The target is the putative catalytic core domain of a MazG NTP pyrophosphohydrolase. Its site is mostly helical, with nonpolar patches among charged side chains.

Target sequence: MSINNLEVFEVARIADSLTHLQATIYRGNVEAGWWKNIATGVAHPRGDVTLILSKLALVHSEVSEAVEGVRKGLLDDHLKERPMAEVELADAIIRAFDLAGHEGWDLAGAIIEKLYYNSKRADHKIENRMAEGGKKA

Starting minibinder, 69 residues long: SLLDTMERVVRNMARERKYEFREKVIEKLEELEAAGDPEKAEQIRFIRELLRRMNRILAEDEAEGGEEQ

Modelled complex:
């Protein structure tokens, strides 16, 4: 998908939806106590490298579970009408947005900017291939 | 608000991409204004305000970083 083909209003809709999703996920996990030390009640600080790496490892583990689900053709143990890989990818995305919420990262903006960057590379490669095979109209 | 979200997204873009995205916003505004469709009045208001905010952001960037930075 090329962001250069997206209308400004579509970009705005994507940004708004992803920003709202991040806030919803993170706030729910804060309220459930997942972002504090259970024993002390002290909130985990932003920028804690060890904590961030542990959360990223959990994202990685969800992707690994998705691979296993594909390899074995499994359905999810809890959402039993869905493929396991579908649910594990959803879990990876939820964990990524939760971490971004905690760290104050603008994940919506980063995704939009990356889509824009990637579309310019893809457009360049397509044009080069077309030029090699013939004159572009 | 949607405008606040878009302002944050633009503010966090690399400077080069801010300029490129502003070009798209300007093109969209010109398209909508040329069409003269009264049903698009709210969209025009949104795009105008977004453009105002983008111009402020870019002016801030130029004042802070210097143009060669």
């Amino acid at each position: 998908m090329s962001i250069n083909n997206l209308e400004v209003f579509e970009v705005a809709r994507i940004a708004d939806s992803l920003t709202h999703l991040q806030a919803t996920i993170y706030r729910g996990n804060v309220e459930a106590g997942w972002w504090k030390n259970i024993a002390t009640g002290v909130a985990h600080p932003r920028g804690d490298v060890t904590l961030i790496l542990s959360k990223l490892a959990l994202v990685h583990s969800e992707v690994s579970e998705a691979v296993e689900g594909v390899r074995k053709g499994l359905l999810d143990d809890h959402l039993k009408e869905r493929p396991m890989a579908e649910v594990e990818l959803a879990d990876a995305i939820i964990r990524a947005f939760d971490l971004a919420g905690h760290e104050g990262w603008d994940l919506a903006g980063a995704i939009i900017e990356k889509l824009y960057y990637n579309s310019k590379r893809a457009d360049h490669k397509i044009e080069n291939r077309m030029a090699e095979g013939g004159k572009k109209a | 608000s949607l405008l606040d979200t878009m302002e944050r997204v633009v503010r966090n873009m690399a400077r080069e991409r801010k300029y490129e995205f502003r070009e798209k916003v300007i093109e969209k505004l010109e398209e909508l204004e040329a069409a003269g469709d009264p049903e698009k009045a709210e969209q025009i208001r949104f795009i105008r305000e977004l453009l105002r905010r983008m111009n402020r952001i870019l002016a801030e960037d130029e004042a802070e970083g210097g143009e060669e930075q």

Every structure and binding outcome here is computed rather than measured. Each design mutates the parent sequence, the best binder so far, and residues are the binder's unless marked as the target's.

Thr5 rests on target Ala15, Val25 on target Val8, and Phe46 on target Phe9. Do Thr5→Ile, Val25→Met and Phe46→Leu give better predicted affinity than the parent sequence has?

Prediction: No, far poorer affinity. The binder cannot be placed reliably, so the cause is unclear.

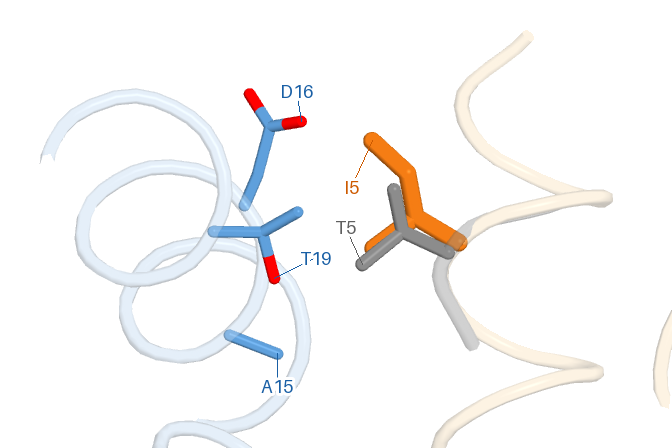
Thr5→Ile laid onto the parent's pose, with the old side chain gray, the new one orange, and target Ala15, Asp16 and Thr19 blue. Each close-up shows one of several predicted models, with close polar atoms joined by dashes; the description keeps to bonds found in a majority of the models.

Met6 touches target Val11 and Ala12, Val9 covers target Gly109, and Lys24 meets target Tyr116 while hydrogen-bonding to target Asn4's backbone. True or false: Met6→Leu, Val9→Ile and Lys24→Tyr change modelled binding very little?

Prediction: False; binding deteriorates. No dependable pose emerges, though tyrosine may be unable to reproduce lysine's hydrogen bond.

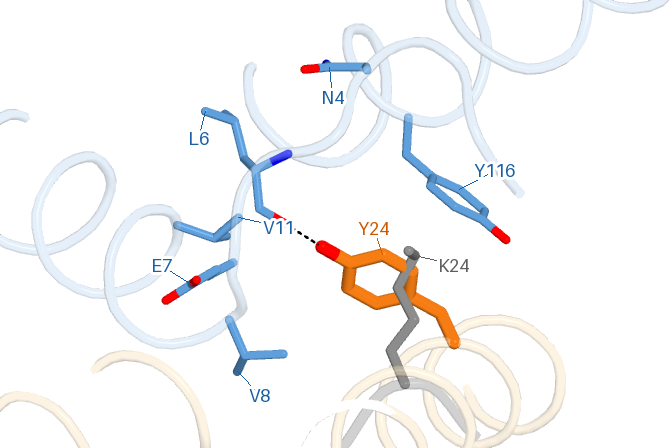
Lys24→Tyr near target Asn4, Leu6 and Tyr116.

Leu2 lies against target Ala12 and Asp16, and Gln43 against target Phe9. Arg17 salt-bridges target Glu113 and touches target Tyr116. With Leu2→Met, Arg17→Ile and Gln43→Glu, would predicted binding get stronger?

Prediction: Yes, it would, and all three mutations are kept. Met2 additionally reaches target Phe9 and Arg13, Ile17 leans on target Glu113, and Thr5 gains a hydrogen bond to target Asp16. Methionine's flexible reach may help offset Glu43 sitting near the like-charged target Glu7, and other residues losing touch with target Phe9.

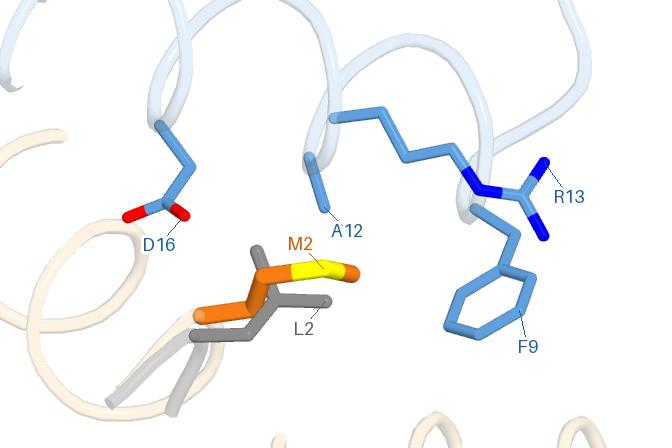
Leu2→Met with target Phe9, Ala12, Arg13 and Asp16.

Thr5 now contacts target Ala15 and Asp16, Val9 covers target Gly109, and Ala14 has a backbone hydrogen bond with target Glu113. What's the computed verdict on Thr5→Leu, Val9→Lys and Ala14→Arg?

Prediction: Unfavorable, with much weaker binding and an uncertain pose. Leucine lacks threonine's hydrogen-bonding hydroxyl, and lysine brings charge to a nonpolar contact; either could contribute.

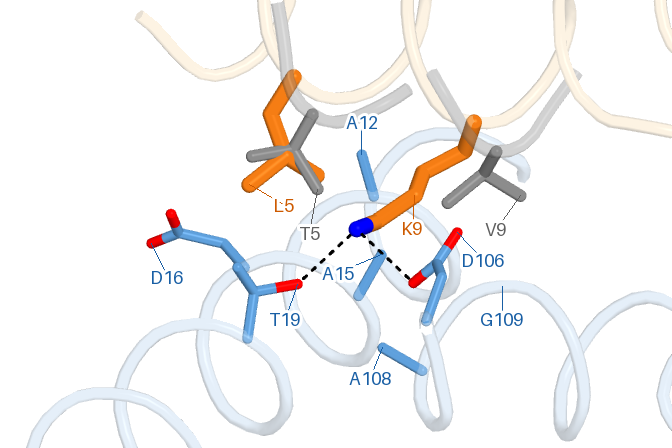
Val9→Lys and Thr5→Leu near target Ala15, Asp16, Asp106 and Gly109.

Met2 spans target Phe9, Ala12, Arg13 and Asp16, Val25 meets target Val8, and Glu43 touches target Phe9. Do you think Met2→Leu, Val25→Met and Glu43→Lys push predicted affinity up or down?

Prediction: Down. Removing the like charge beside target Glu7 is apparently not enough to carry this combination, and there is no trustworthy pose to explain why.

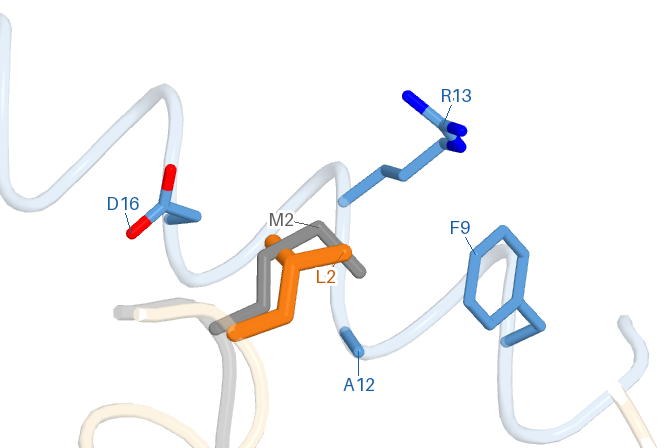
Met2→Leu beside target Phe9, Ala12, Arg13 and Asp16.

Phe21 rests on target Tyr116, while Leu50 only grazes target Val8. Do Phe21→Leu and Leu50→Tyr improve on the parent's predicted affinity?

Prediction: No, affinity is about equal, and the parent stays. Leu21 still meets target Tyr116 and Tyr50 settles against target Val8, but Lys24 loses its bond to target Asn4. Gains and losses may cancel.

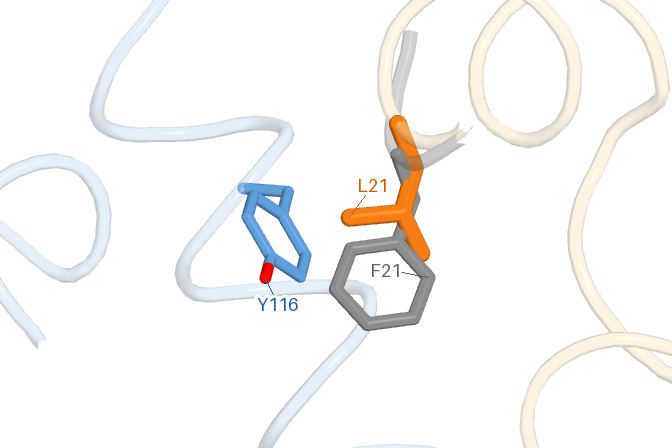
Phe21→Leu beside target Tyr116.

Ala14 has its backbone bond with target Glu113, Phe21 meets target Tyr116, and Lys28 touches target Val8 and salt-bridges target Glu7. True or false: Ala14→Ser, Phe21→Trp and Lys28→Asn hardly alter computed binding?

Prediction: False; binding improves greatly, and this design becomes the parent sequence. Ser14 adds a hydrogen bond to target Glu113, Trp21 reaches target Val8, Val11 and Tyr116, and Asn28 bonds to target Val8's backbone. Short polar side chains plausibly suit these nearby partners, though no mutation can be credited alone.

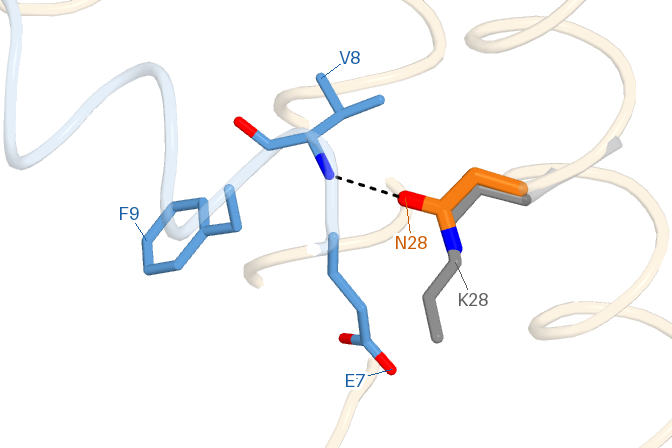
Lys28→Asn with target Glu7, Val8 and Phe9.

Arg8 hydrogen-bonds to target Thr19 and salt-bridges target Asp106. Glu20 touches target Tyr116 and pairs with target Lys120, and Phe46 covers target Phe9 and Ala12. Would Arg8→Tyr, Glu20→Asp and Phe46→Glu strengthen modelled binding?

Prediction: No, it would weaken sharply. The pose is unresolved, but losing arginine's charge and putting a carboxylate on a nonpolar patch are both likely costs.

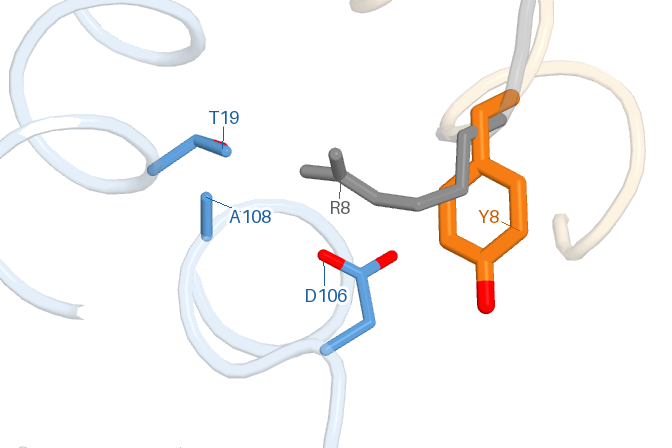
Arg8→Tyr near target Thr19, Asp106 and Ala108.

Val9 sits on target Gly109, Glu20 by target Tyr116 and Lys120, and Glu43 on target Phe9. What's the modelled verdict on Val9→Lys, Glu20→Ser and Glu43→Trp?

Prediction: Unfavorable, with far weaker binding. Ser20 hydrogen-bonds to target Tyr116, and Trp43 spreads over target Glu7, Phe9 and Glu10. However, Lys9 takes target Thr19 and Asp106 away from Arg8, which may outweigh those additions.

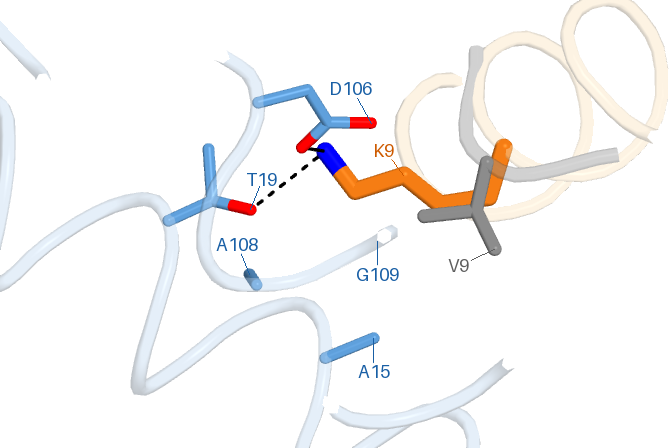
Val9→Lys with target Thr19, Asp106 and Gly109.

Glu20 retains its salt bridge to target Lys120, and Trp21 contacts target Val8, Val11 and Tyr116. Which way would you expect Glu20→Gln and Trp21→Phe to move affinity?

Prediction: Up, and both mutations carry forward. Gln20 trades the salt bridge for a hydrogen bond to target Tyr116's backbone, Phe21 keeps target Val8 and Tyr116, and Ile17 gains target Tyr117. The neutral amide and smaller ring may together seat this helix better.

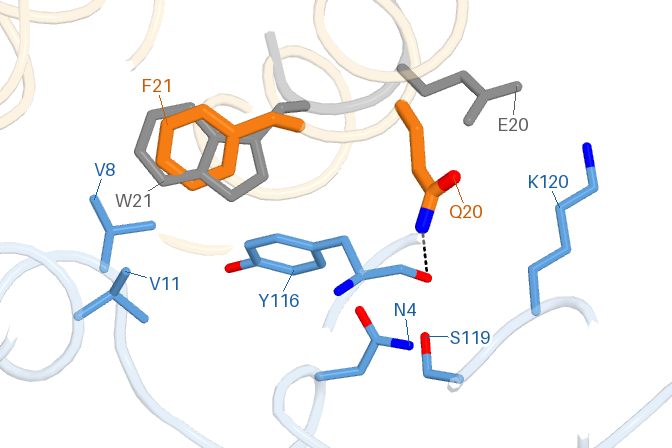
Glu20→Gln and Trp21→Phe with target Val8, Val11, Tyr116 and Lys120.

Met6 touches target Ala12, Arg8 holds target Thr19 and Asp106, and Phe46 covers target Phe9 and Ala12. Do Met6→Leu, Arg8→Met and Phe46→Arg give better computed affinity than the new parent has?

Prediction: No, much poorer affinity, without a credible pose. Methionine cannot replace arginine's polar bonds, and arginine probably suits the nonpolar patch less than phenylalanine does.

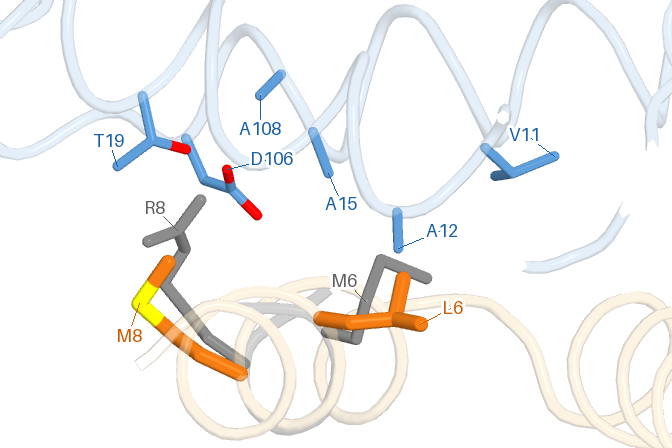
Arg8→Met and Met6→Leu near target Ala12, Thr19 and Asp106.

Ile47 rests on target Val8, Met6 on target Ala12, and Arg8 links target Thr19 and Asp106. True or false: Met6→Phe, Arg8→Asn and Ile47→Phe leave predicted binding nearly unchanged?

Prediction: False; binding deteriorates severely. Placement is uncertain, but the rings may crowd the interface, and asparagine lacks arginine's reach and charge.

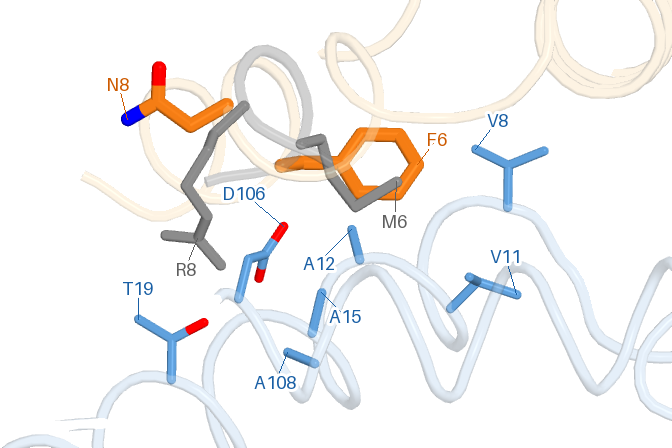
Met6→Phe and Arg8→Asn near target Val11, Ala12, Thr19 and Asp106.

Asn28 bonds to target Val8's backbone, Leu32 just brushes target Glu7, and Phe46 meets target Phe9 and Ala12. If the binder carried Asn28→Arg, Leu32→Tyr and Phe46→Trp, would modelled binding strengthen?

Prediction: No, it would weaken greatly. Arg28 salt-bridges target Glu7, Tyr32 hydrogen-bonds to it, and Trp46 keeps phenylalanine's partners. These new polar contacts may not repay the lost backbone bond or the added bulk.

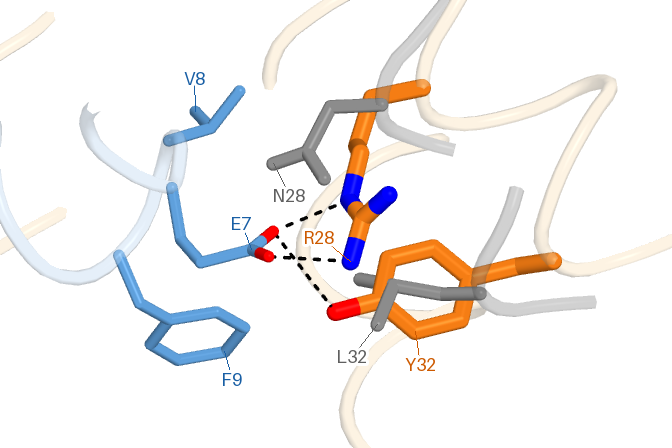
Asn28→Arg and Leu32→Tyr with target Glu7, Val8 and Phe9.

Ser1 skims target Asp16, Ser14 hydrogen-bonds to target Glu113, and Phe46 lies over target Phe9 and Ala12. What's the predicted verdict on Ser1→Arg, Ser14→Asn and Phe46→Ala?

Prediction: Unfavorable, with much weaker binding. Arg1 stays peripheral, Asn14 keeps only the backbone bond, and Ala46 makes no lasting contact. Asn12 also loses target Asp106, and Glu16 loses target Lys120, so the damage probably has several sources.

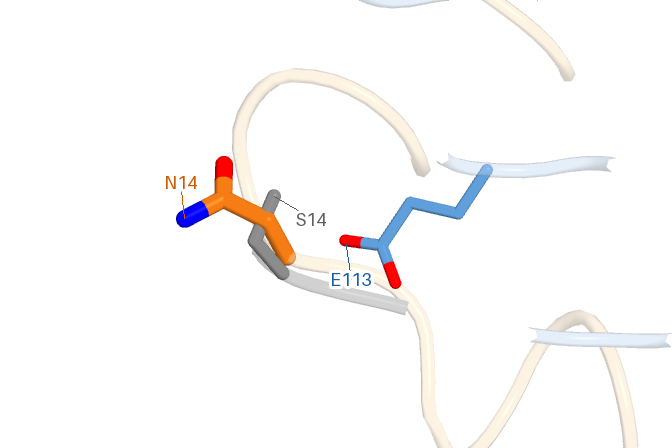
Ser14→Asn beside target Glu113.

Arg8 engages target Thr19 and Asp106, Lys24 bonds to the backbone of target Asn4 and Leu6, and Phe46 covers target Phe9 and Ala12. In your view, do Arg8→Tyr, Lys24→Leu and Phe46→Tyr raise or lower computed affinity?

Prediction: They lower it steeply. Tyr8 merely touches target Asp106, Leu24 leans on target Tyr116, and Tyr46 preserves the ring's contacts. Lost polar bonds, including those of Thr5 and Asn12, are the likely reason.

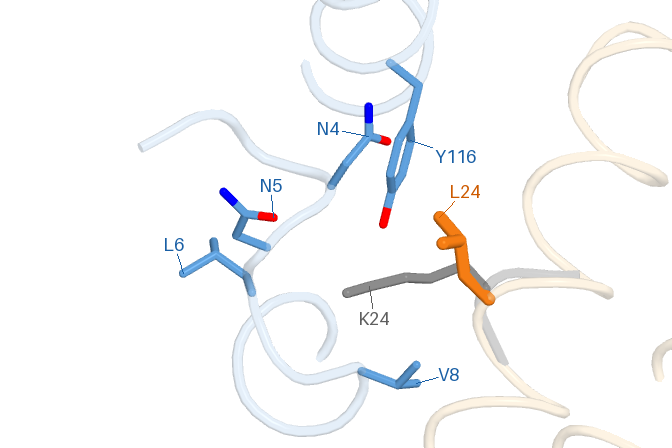
Lys24→Leu with target Asn4, Leu6 and Tyr116.

Val9 covers target Gly109, and Ile47 meets target Val8. Do Val9→Arg and Ile47→Val give better predicted affinity than the parent sequence has?

Prediction: No, far poorer affinity. Val47 still touches target Val8, but Arg9 bonds to target Thr19 and Asp106, while Arg8 loses its bond to the former and its packing against the latter. As with lysine here, competition with Arg8 seems costly.

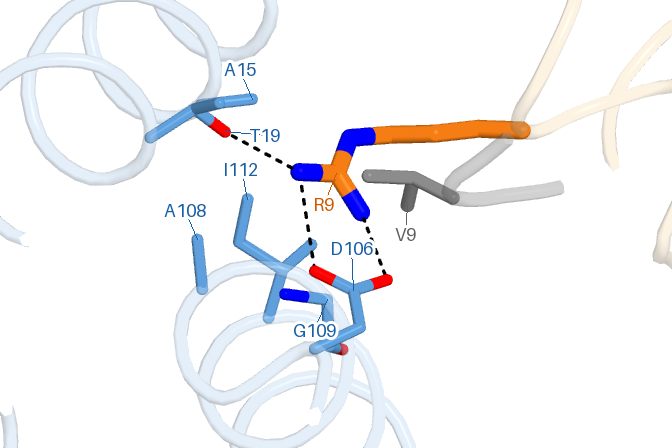
Val9→Arg with target Thr19, Asp106 and Gly109.

The best design overall carries Leu2→Met, Ala14→Ser, Arg17→Ile, Glu20→Gln, Lys28→Asn and Gln43→Glu. It is predicted to bind far better than the start, with a confidently modelled interface.

Final sequence: SMLDTMERVVRNMSREIKYQFREKVIENLEELEAAGDPEKAEEIRFIRELLRRMNRILAEDEAEGGEEQ

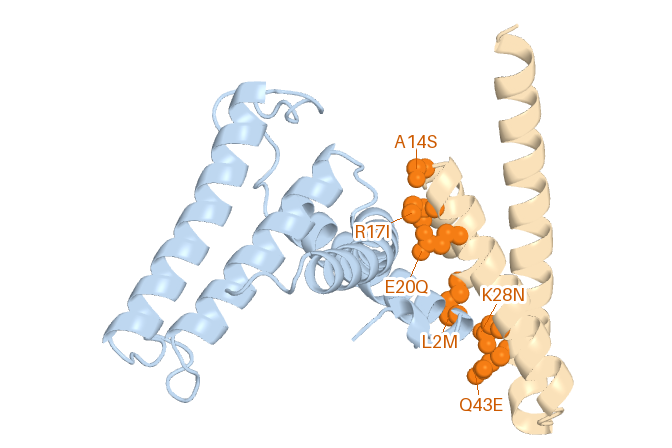
The final complex, with the target pale blue, the binder pale orange, and side chains that differ from the start as orange spheres.

The predictions favor nonpolar cover for target Val8, Phe9 and Ala12, supplied by Met2, Met6, Phe21, Val25, Phe46 and Ile47, with Ile17 against target Tyr116 and Tyr117. They also favor a long, positive Arg8 reaching target Thr19 and Asp106, beside a compact Val9 over target Gly109. Small hydroxyl side chains at binder positions 5 and 14 suit target Asp16 and Glu113, while Gln20, Lys24 and Asn28 supply hydrogen bonds to the target's backbone.

Because the mutations come in groups, these preferences are inferences. The predictions argue against replacing Arg8, putting a long positive rival at binder position 9, or giving up the backbone bonds of Lys24 and Asn28. Every design that replaces Phe46, even with another aromatic ring, is also predicted to bind far more weakly.